Student: A phenylalanine sits among several arginines on one face of this target, a putative transcriptional regulator from Actinomycetes. What does a small helical binder need to fit there?

The target sequence is MDETQGYCSVFHRAVELIGRRWNGPIIRALLDGADRFGEIRSRIPGLTDRLLAQRLRELEREGVVERASSATTVHYTLTTKGHSLAPVIESIAQWAAAWEPPGSTSSAQGRSAADSRRR

The starting binder is SREEIRIDVPDGAPVVFLSVMDKVEEGSEESKEEILEQAKAELKEVRKILVAESGDPELMAEFFDKKYPQMIEDIEELLAQ

The predicted pose of the binder on its target:
């Protein structure tokens, strides 16, 4: 593996997968029991049907989700690989809860590092 | 009761939308006009099934028809790329 191009390429791909816009929230919705397209969409404010479809297609190609369709419904289930992301997603959620309180401007919160030690 | 009416936003539009996305990304030989007409026909069939299976068919039809223009606009935007 090339040091410049292949700097821990497995880790890099994992971070890119989880960190791509919308993927974390989508995986979390699936872990929390949503499995229909509309259910996933409704849990994530700001996500359009086009973006959700694109992300689910990518997650399907990555082996994270499986799609099952009938004439009128689309269901998504997590694969074994997808379920194994649960601890990663939970760690992100716990970190966010510790540092990013609800309803605040996220960038402004980073300047209060001294205050976080009291928590 | 009326709670059942609000639970099932029709998932049929995503089925049709995903089919169109697959055709666009895989390079279908069909023209954009042909793909759009096929999508409209498929949405008509989805509507028929959803209305027939609904506990309140008139409300389901009304809800579907309210959403239909946005479904078509989304498909047209996908085809315009």

Tutor: Nothing here is measured at the bench, as every structure and every effect on binding is computed. The starting binder has no reliable position on the target. Each candidate is built from the best design so far and compared with it.

Student: Does D74→N, in the binder's third helix, leave predicted binding intact? Without a pose, D74 has no known partner.

Tutor: Yes, and it improves it, so this becomes the best design so far. N74 hydrogen-bonds to target D49. The neutral amide probably avoids a repulsion between two acids.

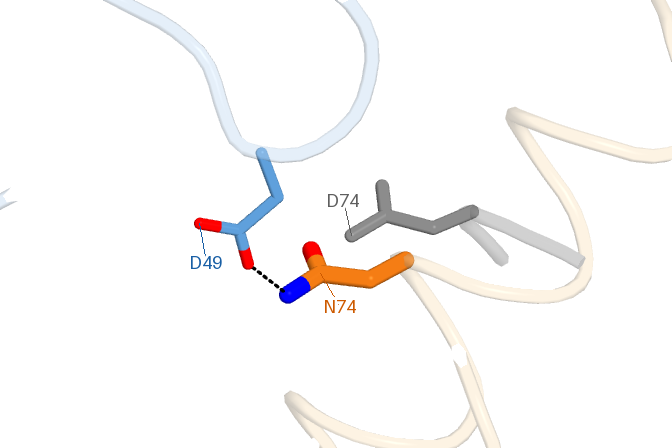
D74→N beside target D49, with the old side chain gray, the new one orange and the target's residues blue. Each close-up shows one of several predicted models, with close polar atoms joined by dashes; the text counts only contacts that most of the models share.

Student: In the first helix, binder D22 forms salt bridges with target R57 and R67, and binder E25 rests against R57. True or false: D22→E with E25→D would cost predicted binding.

Tutor: True, a great deal, and the pose becomes uncertain. Both charges survive, so reach may matter, though neither replacement can be blamed alone.

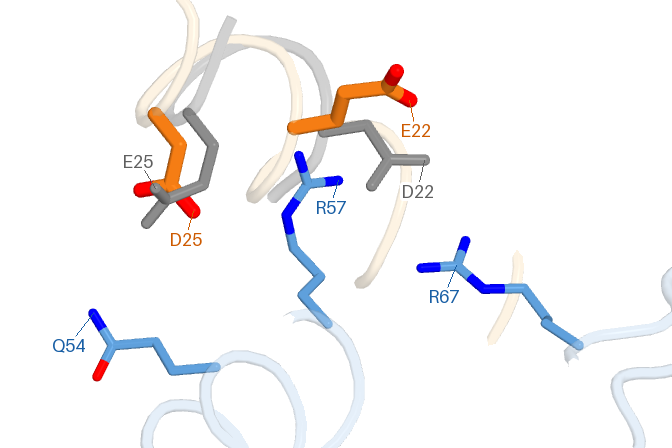
D22→E and E25→D laid onto the earlier pose, with target Q54, R57 and R67.

Student: Binder D11, in the first helix, pairs with target R36 and touches T73. Binder L50, in the second, meets target T72. Briefly: D11→Q plus L50→R, and binding?

Tutor: Predicted to impair it severely, with no dependable pose left. Losing the charge opposite R36 could be responsible, as could trading a hydrophobic contact for a charged side chain.

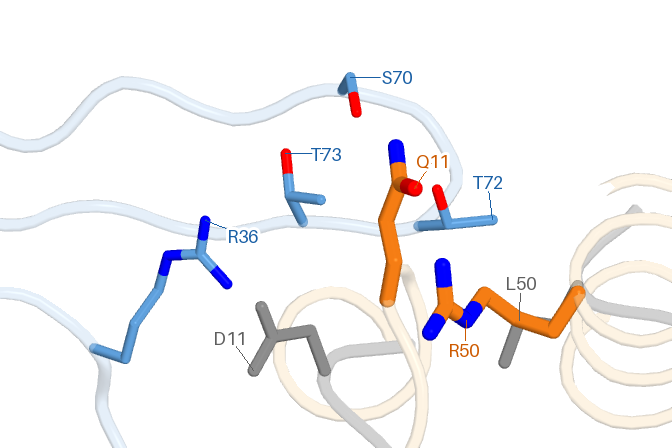
D11→Q and L50→R laid onto the earlier pose, with target R36, S70, T72 and T73.

Student: Binder V46, in the second helix, grazes target A71 and T72, while the terminal Q81 lies against target R50. Is the candidate with V46→S and Q81→T predicted to be the better binder?

Tutor: No, predicted worse, and it cannot be placed with confidence. Serine may weaken the binder's own helix packing, but the two effects cannot be separated.

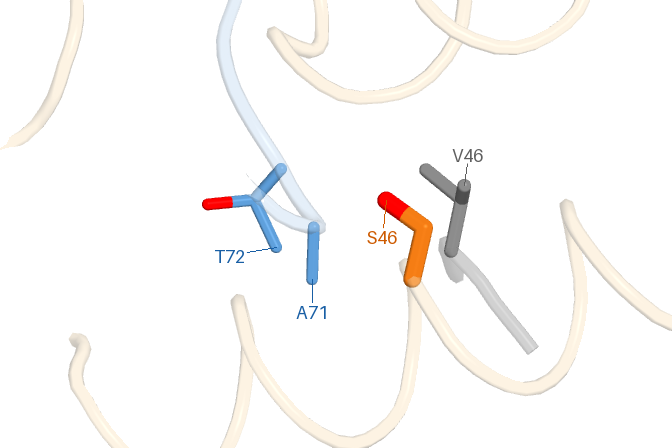
V46→S near target A71 and T72.

Student: Binder N74 has that hydrogen bond to target D49. Is N74→R bad news for binding?

Tutor: Yes, very bad in the prediction, which no longer settles on a pose. Opposite charges look attractive, but this spot may need a compact, neutral side chain.

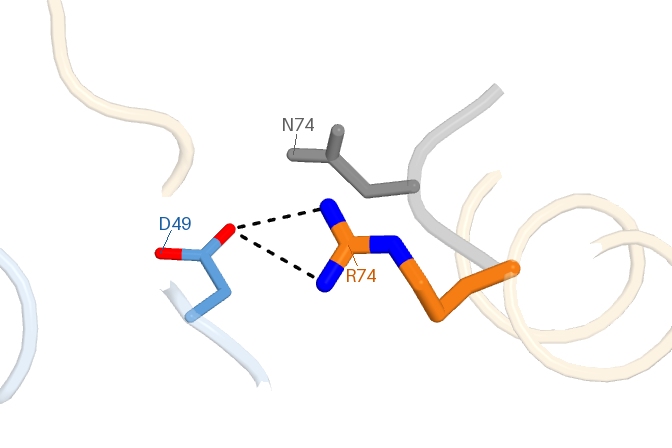
N74→R beside target D49.

Student: Does E25→T leave binding intact, given that binder E25 lies against target R57?

Tutor: No, it is predicted to impair binding, and the placement turns unreliable. Threonine is short, uncharged and less comfortable in a helix, so a long acid probably suits this arginine-rich patch better.

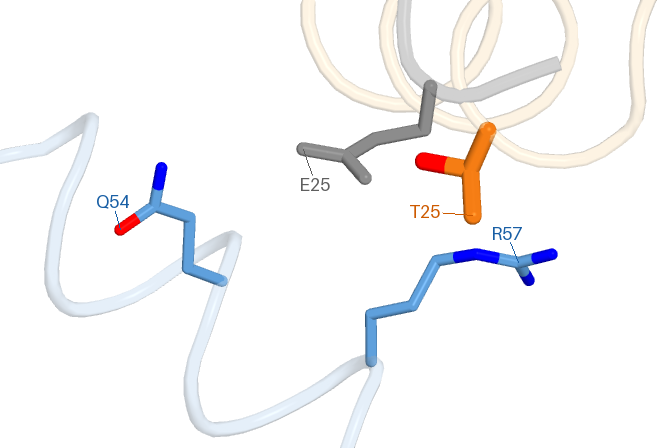
E25→T near target Q54 and R57.

Student: Binder D8, in the first helix, touches target G38, and E42, in the second, has no lasting partner on the target. True or false: D8→K with E42→R would cost binding.

Tutor: False; predicted binding is about the same, and the pair is not kept. Neither new residue holds a target contact, which may explain the tolerance. Nearby contacts shuffle, with binder F17 moving from target D49 to A53.

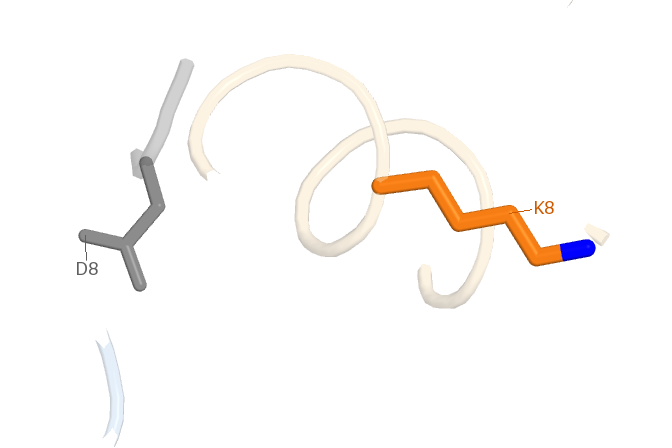
D8→K, with the old binder laid onto the new pose and no target residue close enough to draw.

Student: Binder L18, in the first helix, nestles against target F37, A53 and V74. Briefly: L18→Y and binding?

Tutor: The model says it impairs it badly, leaving no trustworthy pose. That hydrophobic hollow probably fits leucine but lacks room for a ring with a hydroxyl.

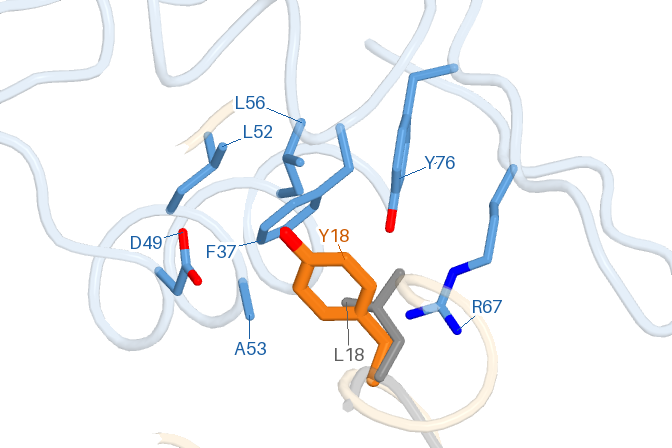
L18→Y laid onto the earlier pose, among target residues including F37, A53, R67 and Y76.

Student: One turn earlier, binder P14 leans on target F37. Is the P14→A candidate predicted to be the better binder?

Tutor: Yes, far better, and it is now the best design so far. A14 still meets F37. Binder D11 gains a hydrogen bond to the backbone of target V74, and binder I7 and F17 reach target G38 and A53, although some contacts go, including binder L18's with F37. Proline cannot donate a backbone hydrogen bond, so alanine probably lets the helix form and seat more regularly.

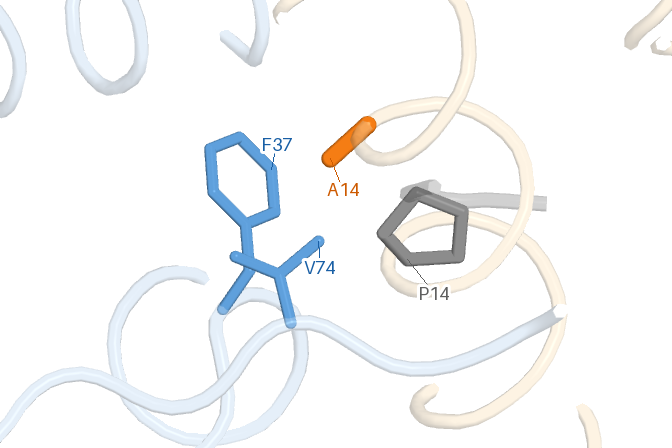
P14→A with target F37 and V74.

Student: Early in that helix, binder I7 covers target G38 and E39, and P10 brushes target F37, G38 and D49. Is I7→G with P10→L bad news for binding?

Tutor: Yes, the prediction worsens. L10 reaches target G38 and R41, but G7 hardly meets G38, and binder D11 loses its bond to target V74. Stripping away the isoleucine may cost more than the leucine adds, or the leucine itself may intrude.

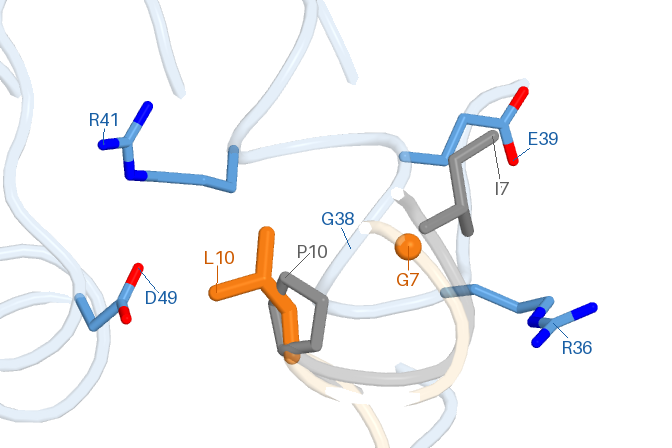
I7→G and P10→L with target R36, G38, E39, R41 and D49.

Student: Binder V15, in the same helix, fits against the target stretch from A71 to V74. Does V15→A leave binding intact?

Tutor: No, predicted binding falls sharply. A15 reaches only T72 and T73, while binder I7 slips off target G38 and D11 lets go of target T73 and V74. Valine's branches seem to fill a space that steadies the whole helix.

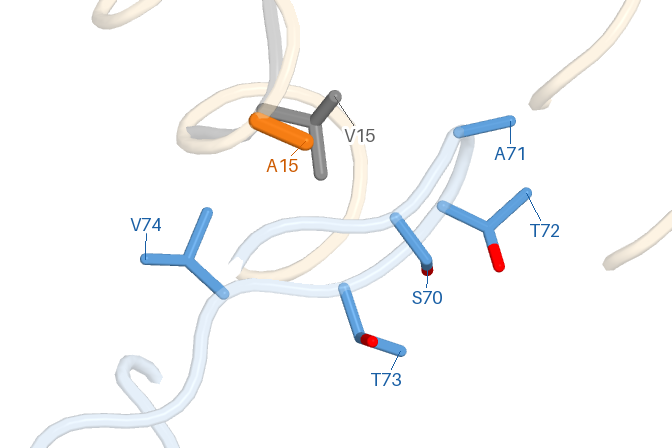
V15→A against target S70 through V74.

Student: Binder P10 still only skims target F37, G38 and D49, and M21, farther along, lies across target A53, Q54 and R57. True or false: P10→A with M21→A would cost binding.

Tutor: False; it gains predicted binding and becomes the best design so far. A10 keeps the same faint contacts. A21 touches R57 and hydrogen-bonds to it through its backbone, and binder L18 now meets R57 too. A small side chain may let the arginine approach, and losing another proline may help the helix, but the credit cannot be divided.

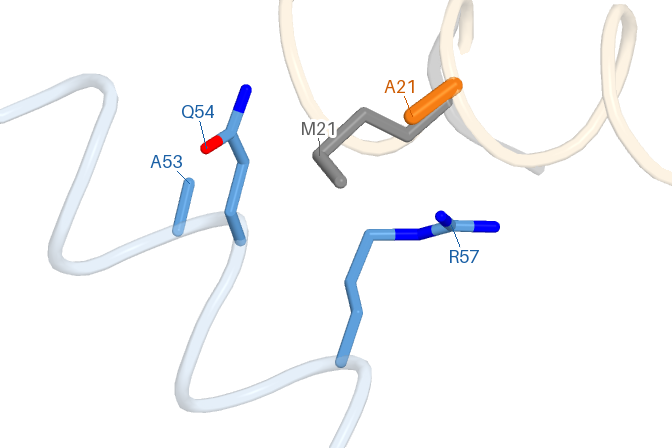
M21→A with target A53, Q54 and R57.

Student: Binder E77, in the third helix, forms a salt bridge with target R50. Briefly: E77→Y and binding?

Tutor: No real effect is predicted, and E77 stays. Y77 lies against R50, so contact between ring and arginine may make up for the lost charge pair.

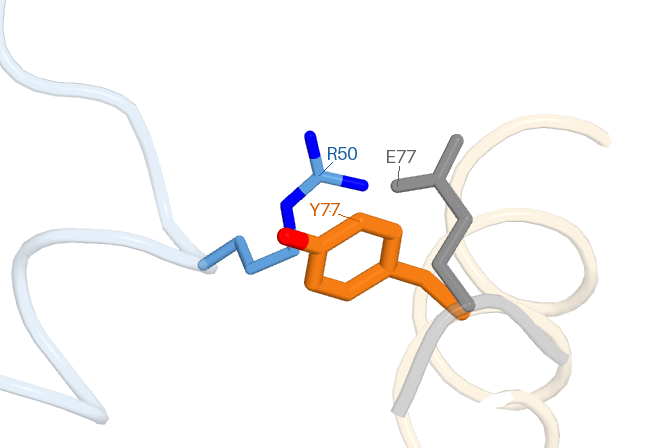
E77→Y beside target R50.

Student: Binder G12, in the first helix, shares a backbone-to-backbone hydrogen bond with target T72. Is the G12→T candidate predicted to be the better binder?

Tutor: No, predicted far worse. T12 still bonds to the backbone of T72, and binder V46 gains contact there, but the backbone-to-backbone link goes, as does D11's bond to target V74. Glycine probably allows an approach too close for threonine.

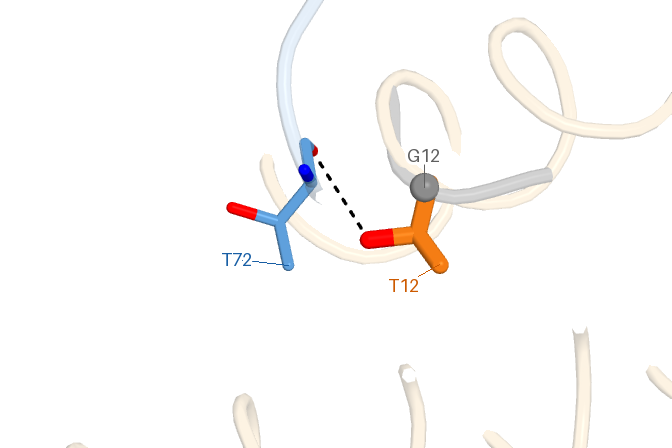
G12→T beside target T72.

Student: Binder A21 touches target R57 and bonds to it through the backbone. Is A21→Q bad news for binding?

Tutor: Yes, it is expected to weaken it. Q21 both touches and hydrogen-bonds to R57, yet binder L18 loses that arginine and D11 loses its bond to target V74. A long side chain here, like the earlier methionine, may keep the helix from settling.

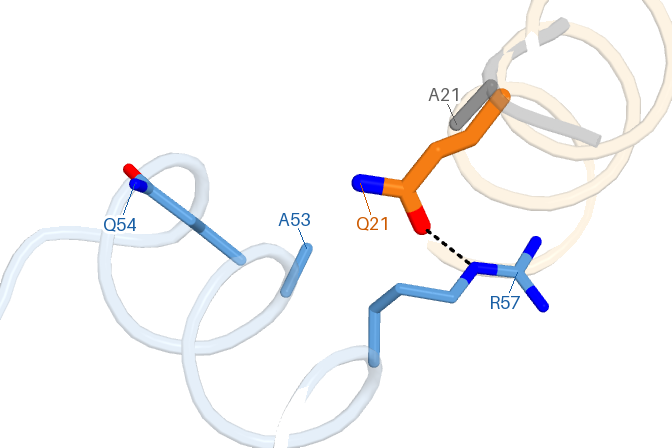
A21→Q with target A53, Q54 and R57.

Student: Binder I49, in the second helix, sits against target T72, and N74 now just grazes target R50. Does I49→R with N74→Y leave binding intact?

Tutor: No, the computed loss is large. R49 touches target A71 and T72, and Y74 meets R50, while binder F17 loses target A53. These contacts do not explain so big a drop, although bulk at binder position 74 also fares poorly with arginine.

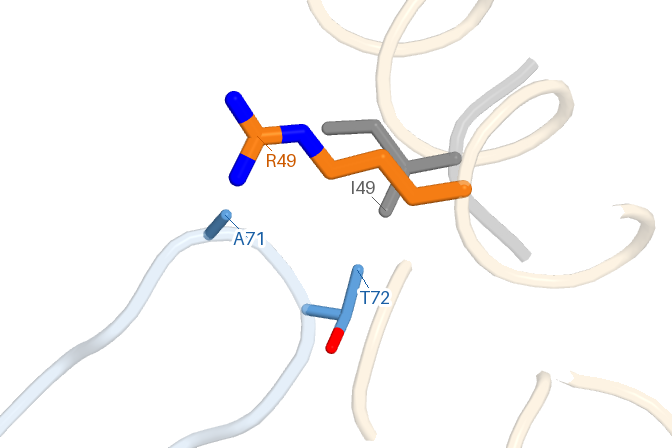
I49→R near target A71 and T72.

Student: In the current pose, binder D8 forms a salt bridge with target R36. True or false: D8→H would cost binding.

Tutor: True, predicted binding weakens. H8 makes only glancing contact with target R36 and T72, and D11's bond to target V74 disappears. The acid seems to matter once it pairs with R36, which it does not in the earlier design that tolerates lysine.

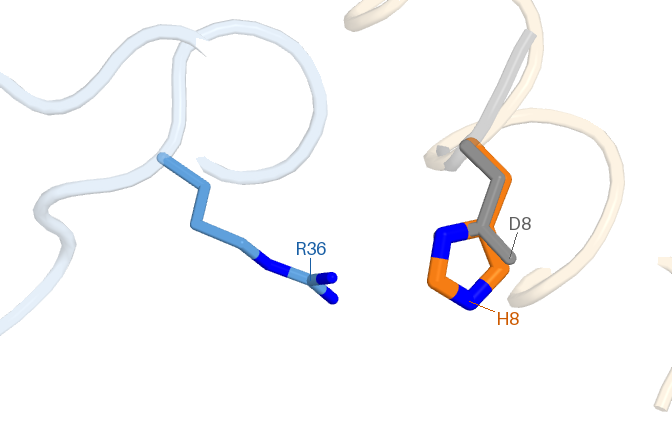
D8→H beside target R36.

Student: Binder A10 lightly touches target F37, G38 and D49. D11 pairs with target R36, contacts T73 and hydrogen-bonds to the backbones of F37, G38 and V74. Briefly: A10→G plus D11→S, and binding?

Tutor: Predicted to impair it greatly. G10 only brushes F37, and S11 keeps just the G38 bond and the T73 contact. The loss of the aspartate's network is the likely cause, though glycine may also loosen the helix.

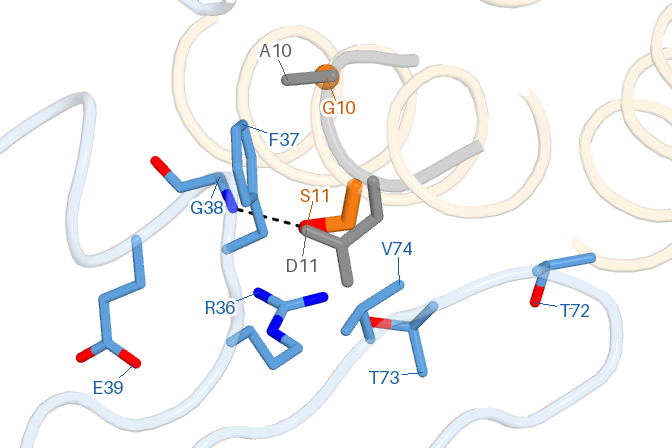
A10→G and D11→S with target R36 through E39 and T72 through V74.

Student: Which design comes out best overall?

Tutor: The one carrying D74→N, P14→A, P10→A and M21→A. It is predicted to bind far better than the start, with a confidently modelled interface.

Its sequence is SREEIRIDVADGAAVVFLSVADKVEEGSEESKEEILEQAKAELKEVRKILVAESGDPELMAEFFDKKYPQMIENIEELLAQ

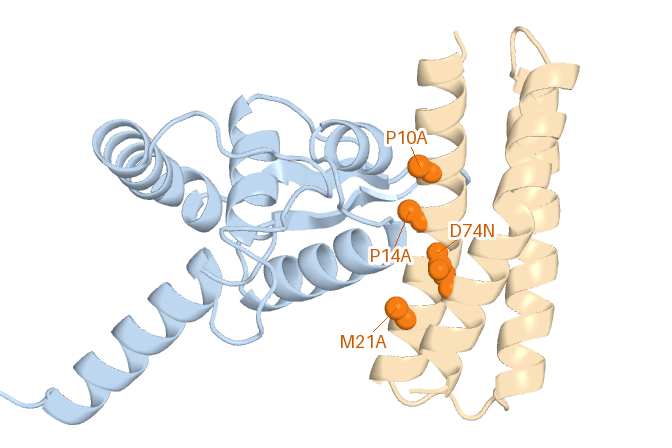
The final complex, with the target pale blue, the binder pale orange and the side chains that differ from the start as orange spheres.

Student: So what does this target want from a binder?

Tutor: The predictions favor a regular first helix with a hydrophobic middle and acids toward both ends. At one end, binder D8 and D11 pair with target R36, and D11 also bonds to the target's backbone. At the other, binder D22 and E25 share target R57 and reach R67 and R61, respectively.

Between them, binder V15 fills the space by target A71 to V74, L18 meets A53 and V74, and F17 lies against R50 and A53, while I7 covers G38 and E39 beside the first acids. Close approaches favor small residues: glycine at binder position 12 against target T72, alanine at 14 against F37 and alanine at 21 against R57. From the other helices, binder I49 and L50 flank target T72, E77 or a tyrosine faces target R50, and position 74 does best with neutral asparagine.

The predictions argue against proline at binder position 14, added bulk at 12, 18, 21 or 74, trimming V15, and giving up the acids that face target R36 and R57. A new contact is little comfort if it disturbs D11, since every candidate that keeps a pose but loses D11's bond to target V74 is predicted to bind worse.